# Substitutions in a nanobody against a GST N-terminal domain-containing protein

The nanobody covers a surface of this GST N-terminal domain-containing protein that combines an exposed strand edge, neighboring loops and helices on either side. The patch offers backbone hydrogen bonds, acidic side chains and hydrophobic groups.

Target sequence: MESAETQSHVSIYTTPACHFCHMAKDFLKEKNISYTEYNVSEDQNKRAEMIDMTGQMGVPVIKIGDDIIIGFNEEKILELLNR

Starting nanobody: EVQLVESGGGVVQPGGSLRLSCAASGFTFSSYDMYWYRQAAGIERELIASILSDGSTEYVDSVKGRFTISRDNSENTMYLQMNSLRAEDTGLYYCAKDSQPAGPWRYIRLRDRLVWGQGTLVTVSS

Predicted starting complex, target first:
């Protein structure tokens, strides 16, 4: 049986004006990584969730299961996704 | 050895004020984001306020306008000024330190993000 590629769910917390958020989304799209985006300037519940997880308001915040990247680092994202 | 020692808790009447302190040692205090959490009986600890290494602050809605977080990097101490206290503010108050220094990016695991103090008890009652 072919082993399925492990696909941890990826969530990204963003704002519309965030340059690194756009870079992170572009990177995820380029690598064909599915993700859910939460716009924390519009979604108060997701803003509160992000602050509870990280203790801070800066974006992007990238959640892969229990692993959290505050900011953006391509190598670390791929490492956490086993790629 | 990292140590976080909270003080300033006590018993106050509703509407009263308290100032909590967190004395920190064993790390470069100014390089880390710091937090206040509280825990009422029977519930998980909840974040109530944060102060980043650059001095910026964030508060949960239930304390916004009543509590003020601050830090003094020369004294390695974080503070929480609590005004207009209510019965629902009763709980054990914890100082917490991020496990990683502030930087342009960082990696954390959700369950291992923080290093904790021992807590100081705040009781708001008549």
């Amino acid at each position: 049986m072919e082993s399925a590629e492990t696909q941890s769910h990826v969530s990204i917390y963003t704002t519309p004006a965030c340059h690194f958020c756009h870079m992170a989304k572009d990177f995820l799209k380029e690598k064909n990584i599915s993700y859910t985006e939460y716009n924390v300037s519009e979604d108060q519940n997701k803003r509160a969730e992000m602050i509870d997880m990280t203790g801070q308001m800066g974006v992007p915040v990238i959640k892969i299961g229990d692993d959290i990247i505050i900011g953006f680092n391509e190598e670390k994202i791929l490492e956490l996704l086993n790629r | 050895e990292v140590q976080l020692v909270e003080s300033g808790g006590g018993v106050v009447q509703p509407g009263g004020s308290l100032r909590l302190s967190c004395a920190a040692s064993g790390f470069t205090f100014s390089s880390y984001d710091m937090y206040w959490y509280r825990q009422a009986a029977g519930i998980e600890r909840e974040l109530i306020a944060s102060i980043l290494s650059d001095g910026s602050t964030e508060y949960v809605d239930s304390v916004k306008g009543r509590f003020t977080i601050s830090r003094d990097n020369s004294e390695n101490t974080m503070y929480l000024q609590m005004n207009s206290l209510r019965a629902e503010d009763t709980g054990l108050y914890y100082c917490a330190k991020d496990s990683q220094p502030a930087g342009p990016w960082r990696y954390i695991r959700l369950r291992d993000r923080l290093v904790w103090g021992q807590g100081t008890l705040v009781t708001v009652s008549s």

Numbering runs sequentially along each chain and follows no antibody scheme. All structures and binding effects here are computed, not measured. Each trial makes one substitution in the parent, the best nanobody so far.

## Trial 1: Trp105Gln

Problem. Trp105 in CDR3 rests against target Gly71, Asn73 and Lys76. A colleague thinks Trp105Gln weakens binding. Does the prediction agree?

Solution. Yes, predicted binding is far weaker, and no reliable pose emerges. Glutamine probably cannot replace the broad indole surface.

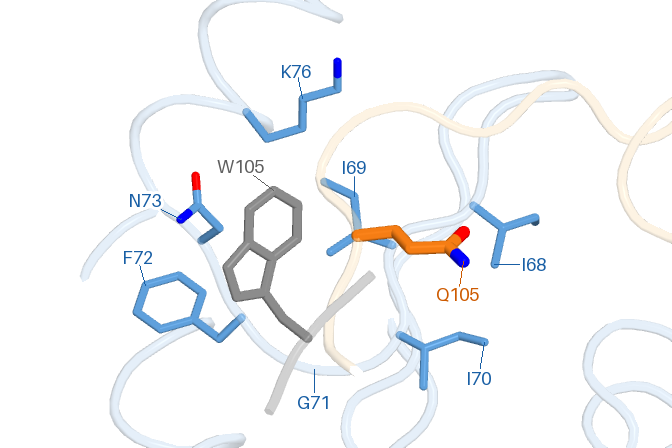
Trp105Gln on the parent's pose, with the old side chain gray, the new one orange and target residues, including Gly71, Asn73 and Lys76, blue. In every panel, a dashed line is a polar contact in that particular model; some don't hold up in repeat predictions, and the text doesn't count them.

## Trial 2: Arg111Ser

Problem. Arg111 in CDR3 has no consistent target contact. Classify Arg111Ser as affinity-enhancing, affinity-reducing or neutral.

Solution. It is predicted to enhance affinity and becomes the parent. Ser111 hydrogen-bonds to target Asp66 through both backbone and side chain, suggesting that a short polar residue fits here.

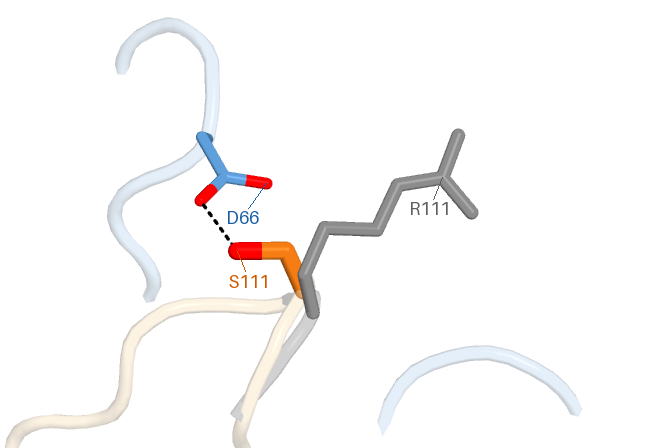
Arg111Ser beside target Asp66.

## Trial 3: Ile108Thr

Problem. Ile108 in CDR3 touches target Ile68, and their backbones share a hydrogen bond. Is Ile108Thr predicted to improve on the parent?

Solution. Yes, greatly, and it is carried forward. Thr108 keeps only the backbone bond, while binder Leu110 now packs against Ile68. The smaller threonine may preserve the strand's shape while letting that leucine settle in.

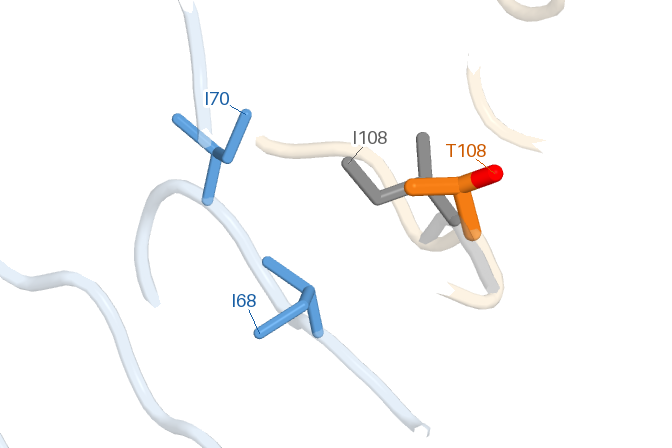
Ile108Thr with target Ile68 and Ile70.

## Trial 4: Leu110Asp

Problem. Leu110 in CDR3 lies against target Met53 and Ile68 and pairs backbones with Asp66. Will Leu110Asp let the nanobody engage more strongly?

Solution. No, modeled engagement is much weaker, with no dependable pose. Aspartate likely puts a charge against hydrophobic groups, close to another acid.

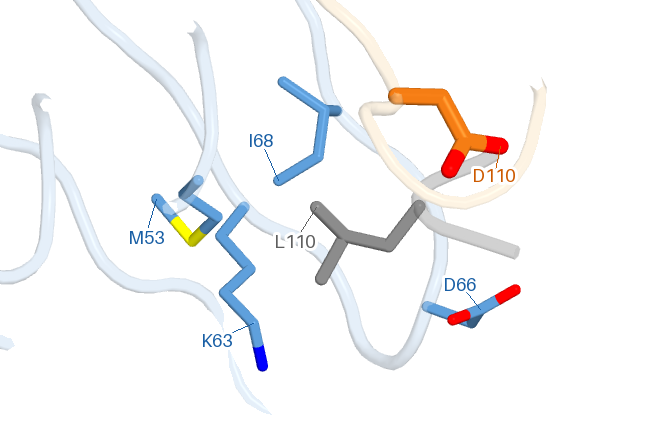
Leu110Asp on the parent's pose, near target Met53, Asp66 and Ile68.

## Trial 5: Trp105Ser

Problem. Trp105Ser removes the CDR3 ring that covers target Gly71, Asn73 and Lys76. Should a colleague expect poorer binding?

Solution. Yes, computed binding is far poorer. Serine hydrogen-bonds to the backbone of target Ile70, apparently too little to repay the lost packing.

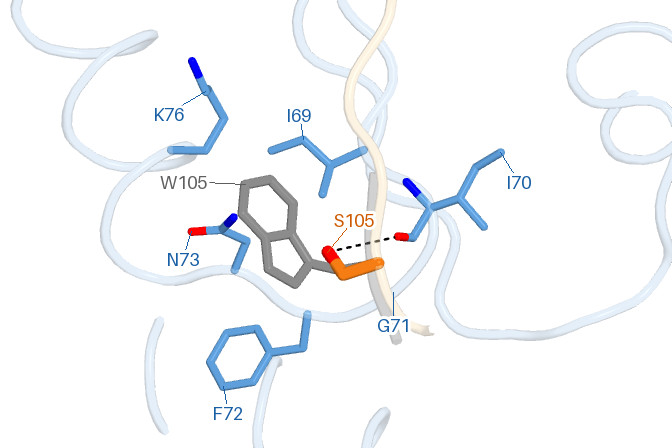
Trp105Ser with target Ile70, Gly71, Asn73 and Lys76.

## Trial 6: Arg109His

Problem. In the parent, Arg109 of CDR3 forms a salt bridge with target Asp66. Does Arg109His enhance affinity, reduce it or leave it unchanged?

Solution. It sharply reduces predicted affinity and leaves the pose uncertain. Histidine, shorter and mostly uncharged, probably cannot sustain the bridge.

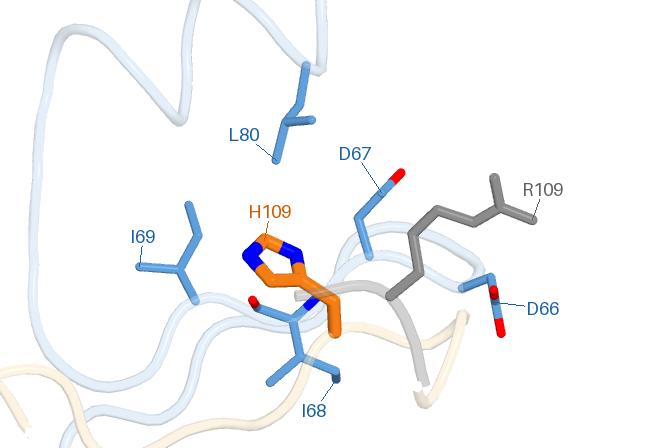
Arg109His on the parent's pose, near target Asp66 and Asp67.

## Trial 7: Arg113Lys

Problem. Arg113 in CDR3 hydrogen-bonds to the backbone of target Met53 and Thr54 and leans on Thr54. Is Arg113Lys a predicted improvement?

Solution. No, it is a large step backward. Lysine finds no stable contact and the pose shifts. Binder Tyr35 and Thr108 gain packing against target Gln56 and Ile68, respectively, but binder Leu52 leaves Gln56, and Arg109 and Ser111 each lose a bond to target Asp66. Charge alone seems unable to replace arginine's forked set of hydrogen-bond donors.

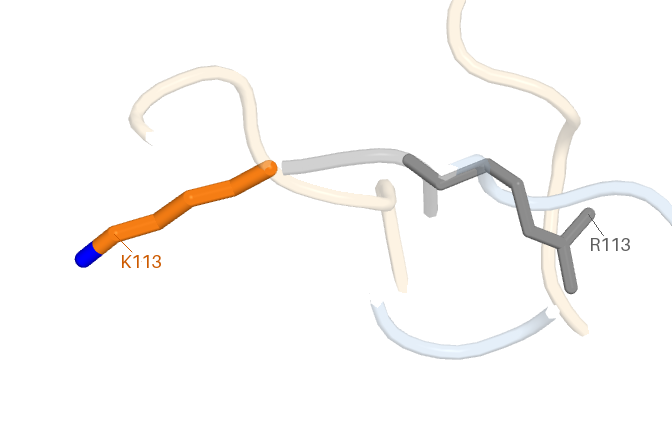
Arg113Lys, with the parent laid onto the variant's pose.

## Trial 8: Arg113Pro

Problem. Arg113Pro replaces the same arginine, bonded to target Met53 and Thr54. Will the nanobody engage more strongly?

Solution. No, far less strongly by prediction, and its placement is unreliable. Proline donates no hydrogen bonds and may also distort the loop.

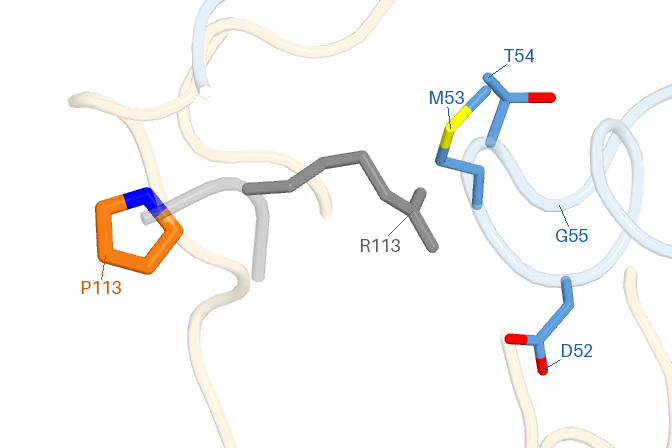
Arg113Pro on the parent's pose, near target Met53 and Thr54.

## Trial 9: Trp105Asn

Problem. Trp105Asn puts an amide where CDR3 meets target Gly71, Asn73 and Lys76. Does the variant bind more poorly than the parent?

Solution. Yes, predicted binding falls steeply, without a trustworthy pose. Like glutamine and serine, asparagine presumably covers too little surface.

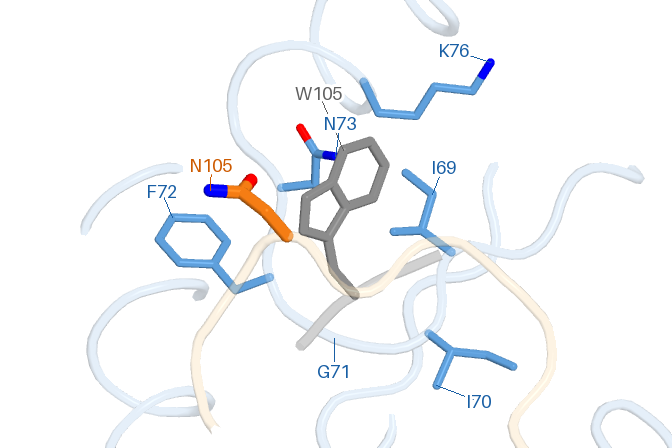
Trp105Asn with target Gly71, Asn73 and Lys76.

## Trial 10: Arg113Val

Problem. Arg113 reaches from CDR3 to the backbone of target Met53 and Thr54. Classify the effect of Arg113Val on affinity.

Solution. It strongly reduces computed affinity, and no clear pose is found. Short, nonpolar valine cannot make those side-chain hydrogen bonds, which likely explains the loss.

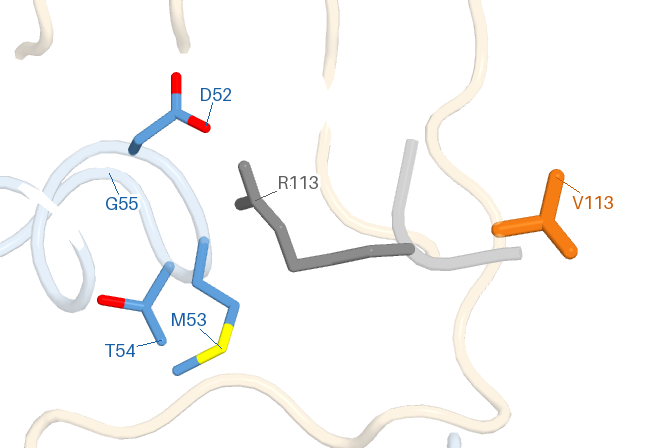
Arg113Val on the parent's pose, near target Met53 and Thr54.

## Trial 11: Glu58Tyr

Problem. Glu58 in CDR2 sits against target Met57. Is Glu58Tyr predicted to improve on the parent?

Solution. Yes, and it becomes the parent. Tyr58 contacts both target Ile51 and Met57. Binder Leu47 loses touch with Ile51, while Arg113 gains packing against target Met53. An aromatic ring probably suits this hydrophobic patch better than a carboxylate.

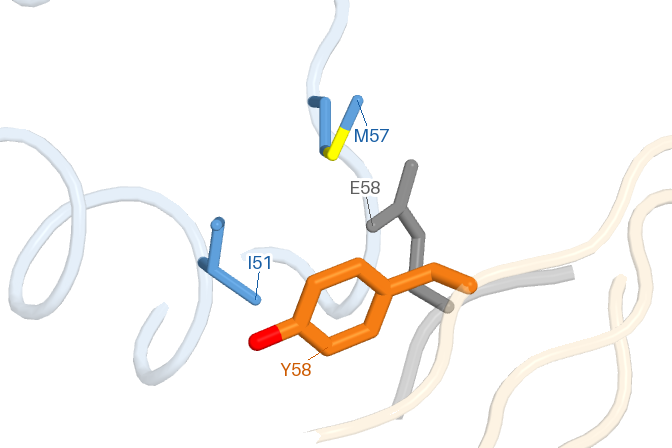
Glu58Tyr with target Ile51 and Met57.

## Trial 12: Leu52Lys

Problem. Leu52 in CDR2 packs against target Gln56. Will Leu52Lys strengthen engagement?

Solution. No, predicted engagement weakens. Lysine only grazes Gln56, perhaps because its flexible, charged chain prefers solvent.

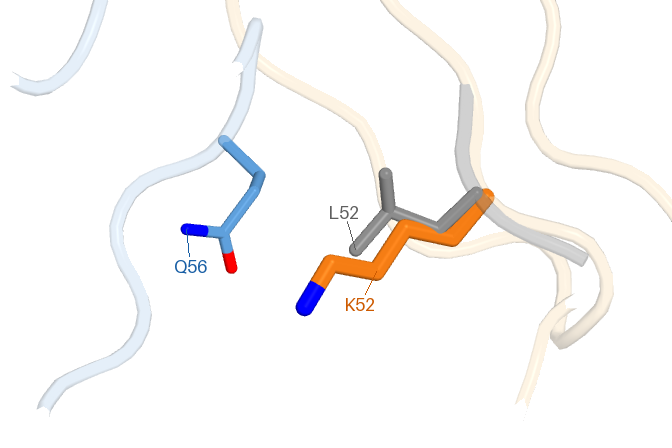
Leu52Lys beside target Gln56.

## Trial 13: Tyr107Lys

Problem. Tyr107 in CDR3 hydrogen-bonds to target Asp67 and nestles against Asp67, Lys76 and Leu80. A colleague expects Tyr107Lys to bind more poorly. Do you agree?

Solution. The prediction does, by a wide margin, and gives no convincing pose. Lysine could pair with the aspartate, but it lacks the ring and may repel target Lys76.

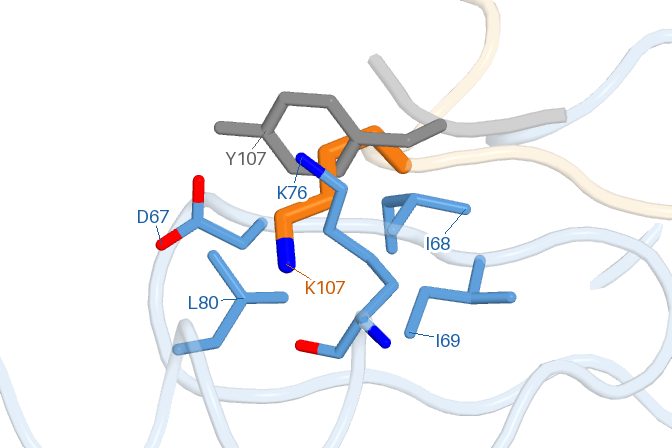
Tyr107Lys on the parent's pose, near target Asp67, Lys76 and Leu80.

## Trial 14: Thr108Asn

Problem. Thr108 in CDR3 pairs backbones with target Ile68. Is Thr108Asn affinity-enhancing, affinity-reducing or neutral?

Solution. It greatly reduces predicted affinity. The backbone bond survives, but binder Ser111 loses a hydrogen bond to target Asp66. The contacts explain this only partly. The site may prefer a residue both small and beta-branched, and of the three tried only threonine is both.

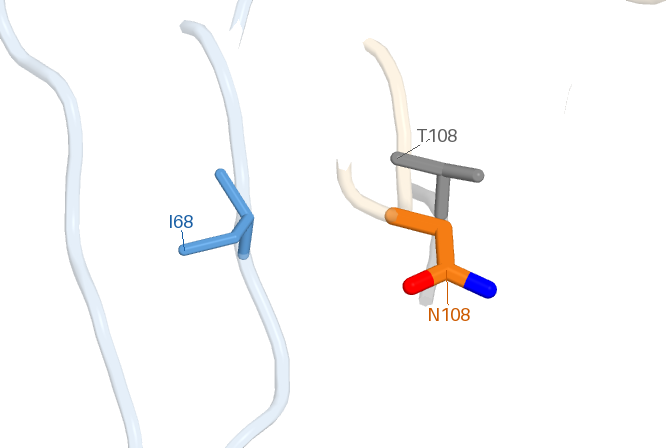
Thr108Asn beside target Ile68.

## Trial 15: Arg113His

Problem. Arg113 in CDR3 now packs against both target Met53 and Thr54 while bonding to their backbone. Is Arg113His a predicted improvement?

Solution. No, it is a major setback, with no credible pose. Histidine can donate hydrogen bonds but probably lacks the reach.

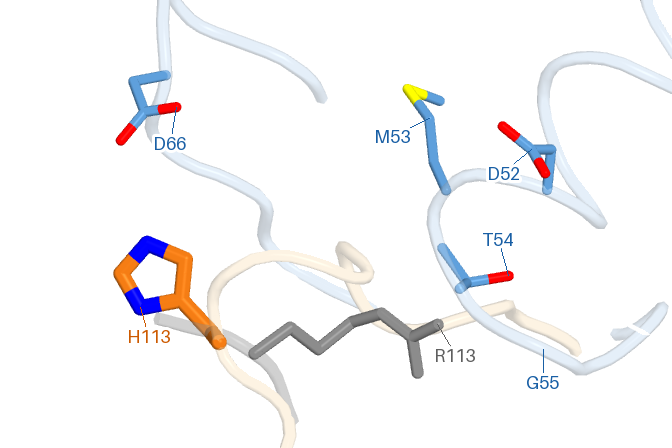
Arg113His on the parent's pose, near target Met53 and Thr54.

## Trial 16: Tyr58Phe

Problem. Tyr58 in CDR2 covers target Ile51 and Met57. Will Tyr58Phe let the nanobody engage more strongly?

Solution. No, modeled engagement is about the same, and tyrosine stays. Phenylalanine keeps both contacts, suggesting that the ring matters and the hydroxyl adds little.

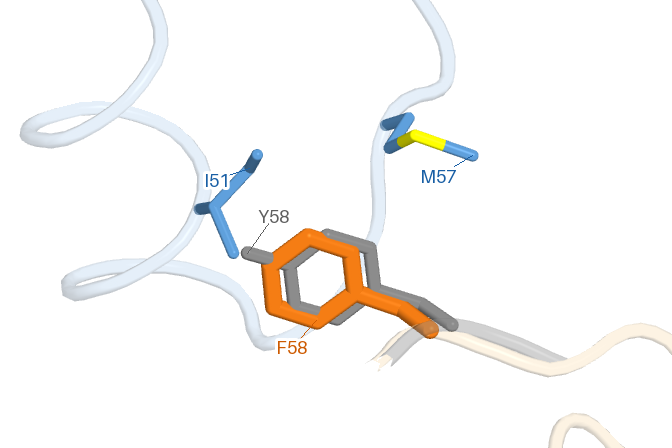
Tyr58Phe with target Ile51 and Met57.

## Trial 17: Ser111Arg

Problem. Ser111 in CDR3 hydrogen-bonds to target Asp66. Does the reversion Ser111Arg weaken binding, as a colleague supposes?

Solution. Yes, predicted binding is much weaker. Arginine forms a salt bridge with target Asp52, but serine's bonds vanish and binder Arg113 stops packing against target Met53. The new bridge apparently cannot compensate.

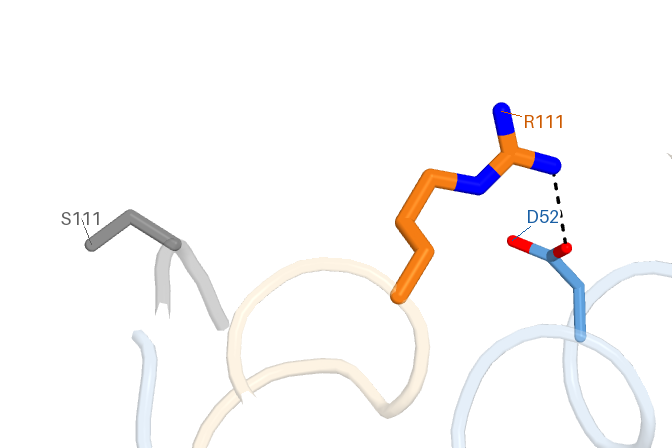
Ser111Arg near target Asp52, with the parent laid onto the variant's pose.

## Trial 18: Ser31Thr

Problem. Ser31 in CDR1 makes no lasting target contact. Classify the effect of Ser31Thr on affinity.

Solution. It is predicted to be roughly neutral, and the parent stays. Threonine also finds no steady partner, which likely explains the indifference.

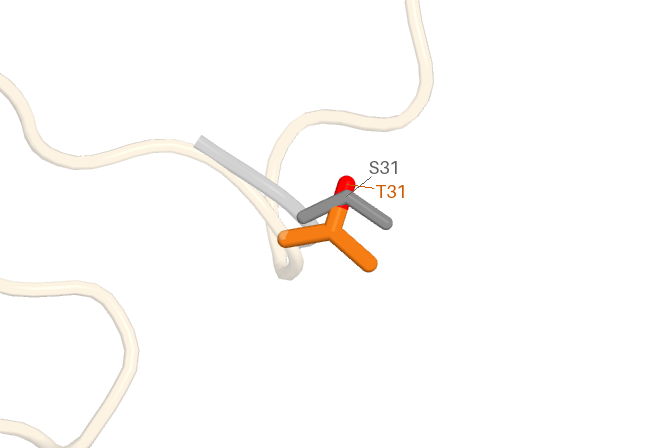
Ser31Thr in close-up.

## Trial 19: Leu110Trp

Problem. Leu110 in CDR3 contacts target Met53 and Ile68 and bonds to the backbone of Asp66. Is Leu110Trp predicted to improve on the parent?

Solution. No, it is a step backward. Tryptophan keeps those contacts and adds target Asp52, but binder Ser111 loses a hydrogen bond to Asp66. The extra bulk may nudge the loop out of place.

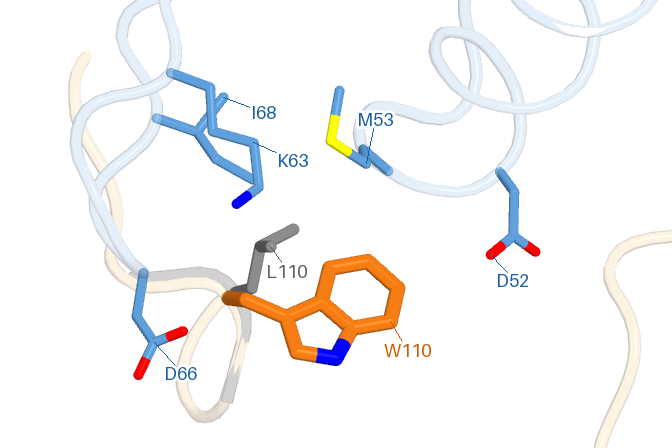
Leu110Trp with target Asp52, Met53, Asp66 and Ile68.

## Arg111Ser, Ile108Thr and Glu58Tyr together

The best design carries these three substitutions. It has a confidently modeled interface and is predicted to bind far better than the starting nanobody.

Final sequence: EVQLVESGGGVVQPGGSLRLSCAASGFTFSSYDMYWYRQAAGIERELIASILSDGSTYYVDSVKGRFTISRDNSENTMYLQMNSLRAEDTGLYYCAKDSQPAGPWRYTRLSDRLVWGQGTLVTVSS

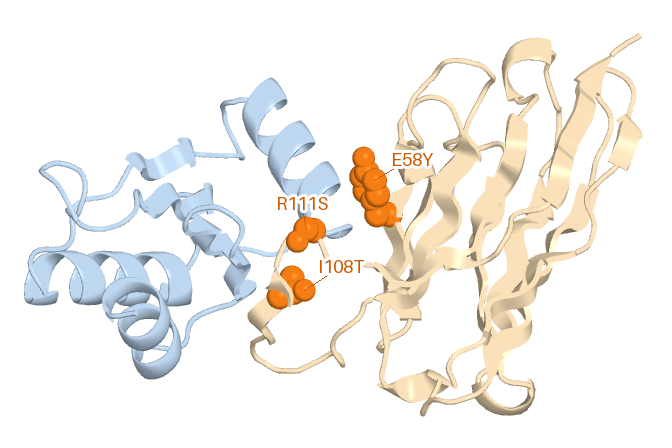
The final complex, with the target pale blue, the nanobody pale orange and side chains that differ from the start as orange spheres.

## What this target wants from a binder

The predictions favor a CDR3 that runs along the target's strand edge, with the backbones of binder residues 106, 108 and 110 bonded to target Ile70, Ile68 and Asp66. Along this loop they favor broad aromatics at Trp105 and Tyr107, a small branched threonine at 108 and a medium-sized hydrophobic leucine at 110. Arg109 and Ser111 hold target Asp66, while Arg113 reaches the backbone of target Met53 and Thr54, a role that even lysine does not fill.

In CDR2, the predictions favor leucine over lysine at 52, and either tyrosine or phenylalanine at 58 to cover target Ile51 and Met57.

They argue against smaller polar residues at binder position 105, lysine at 107, asparagine at 108, histidine at 109, an acid or extra bulk at 110, arginine at 111 and every replacement tried at 113. An added contact can accompany weaker predicted binding when existing bonds are lost, so judge each substitution across the whole interface.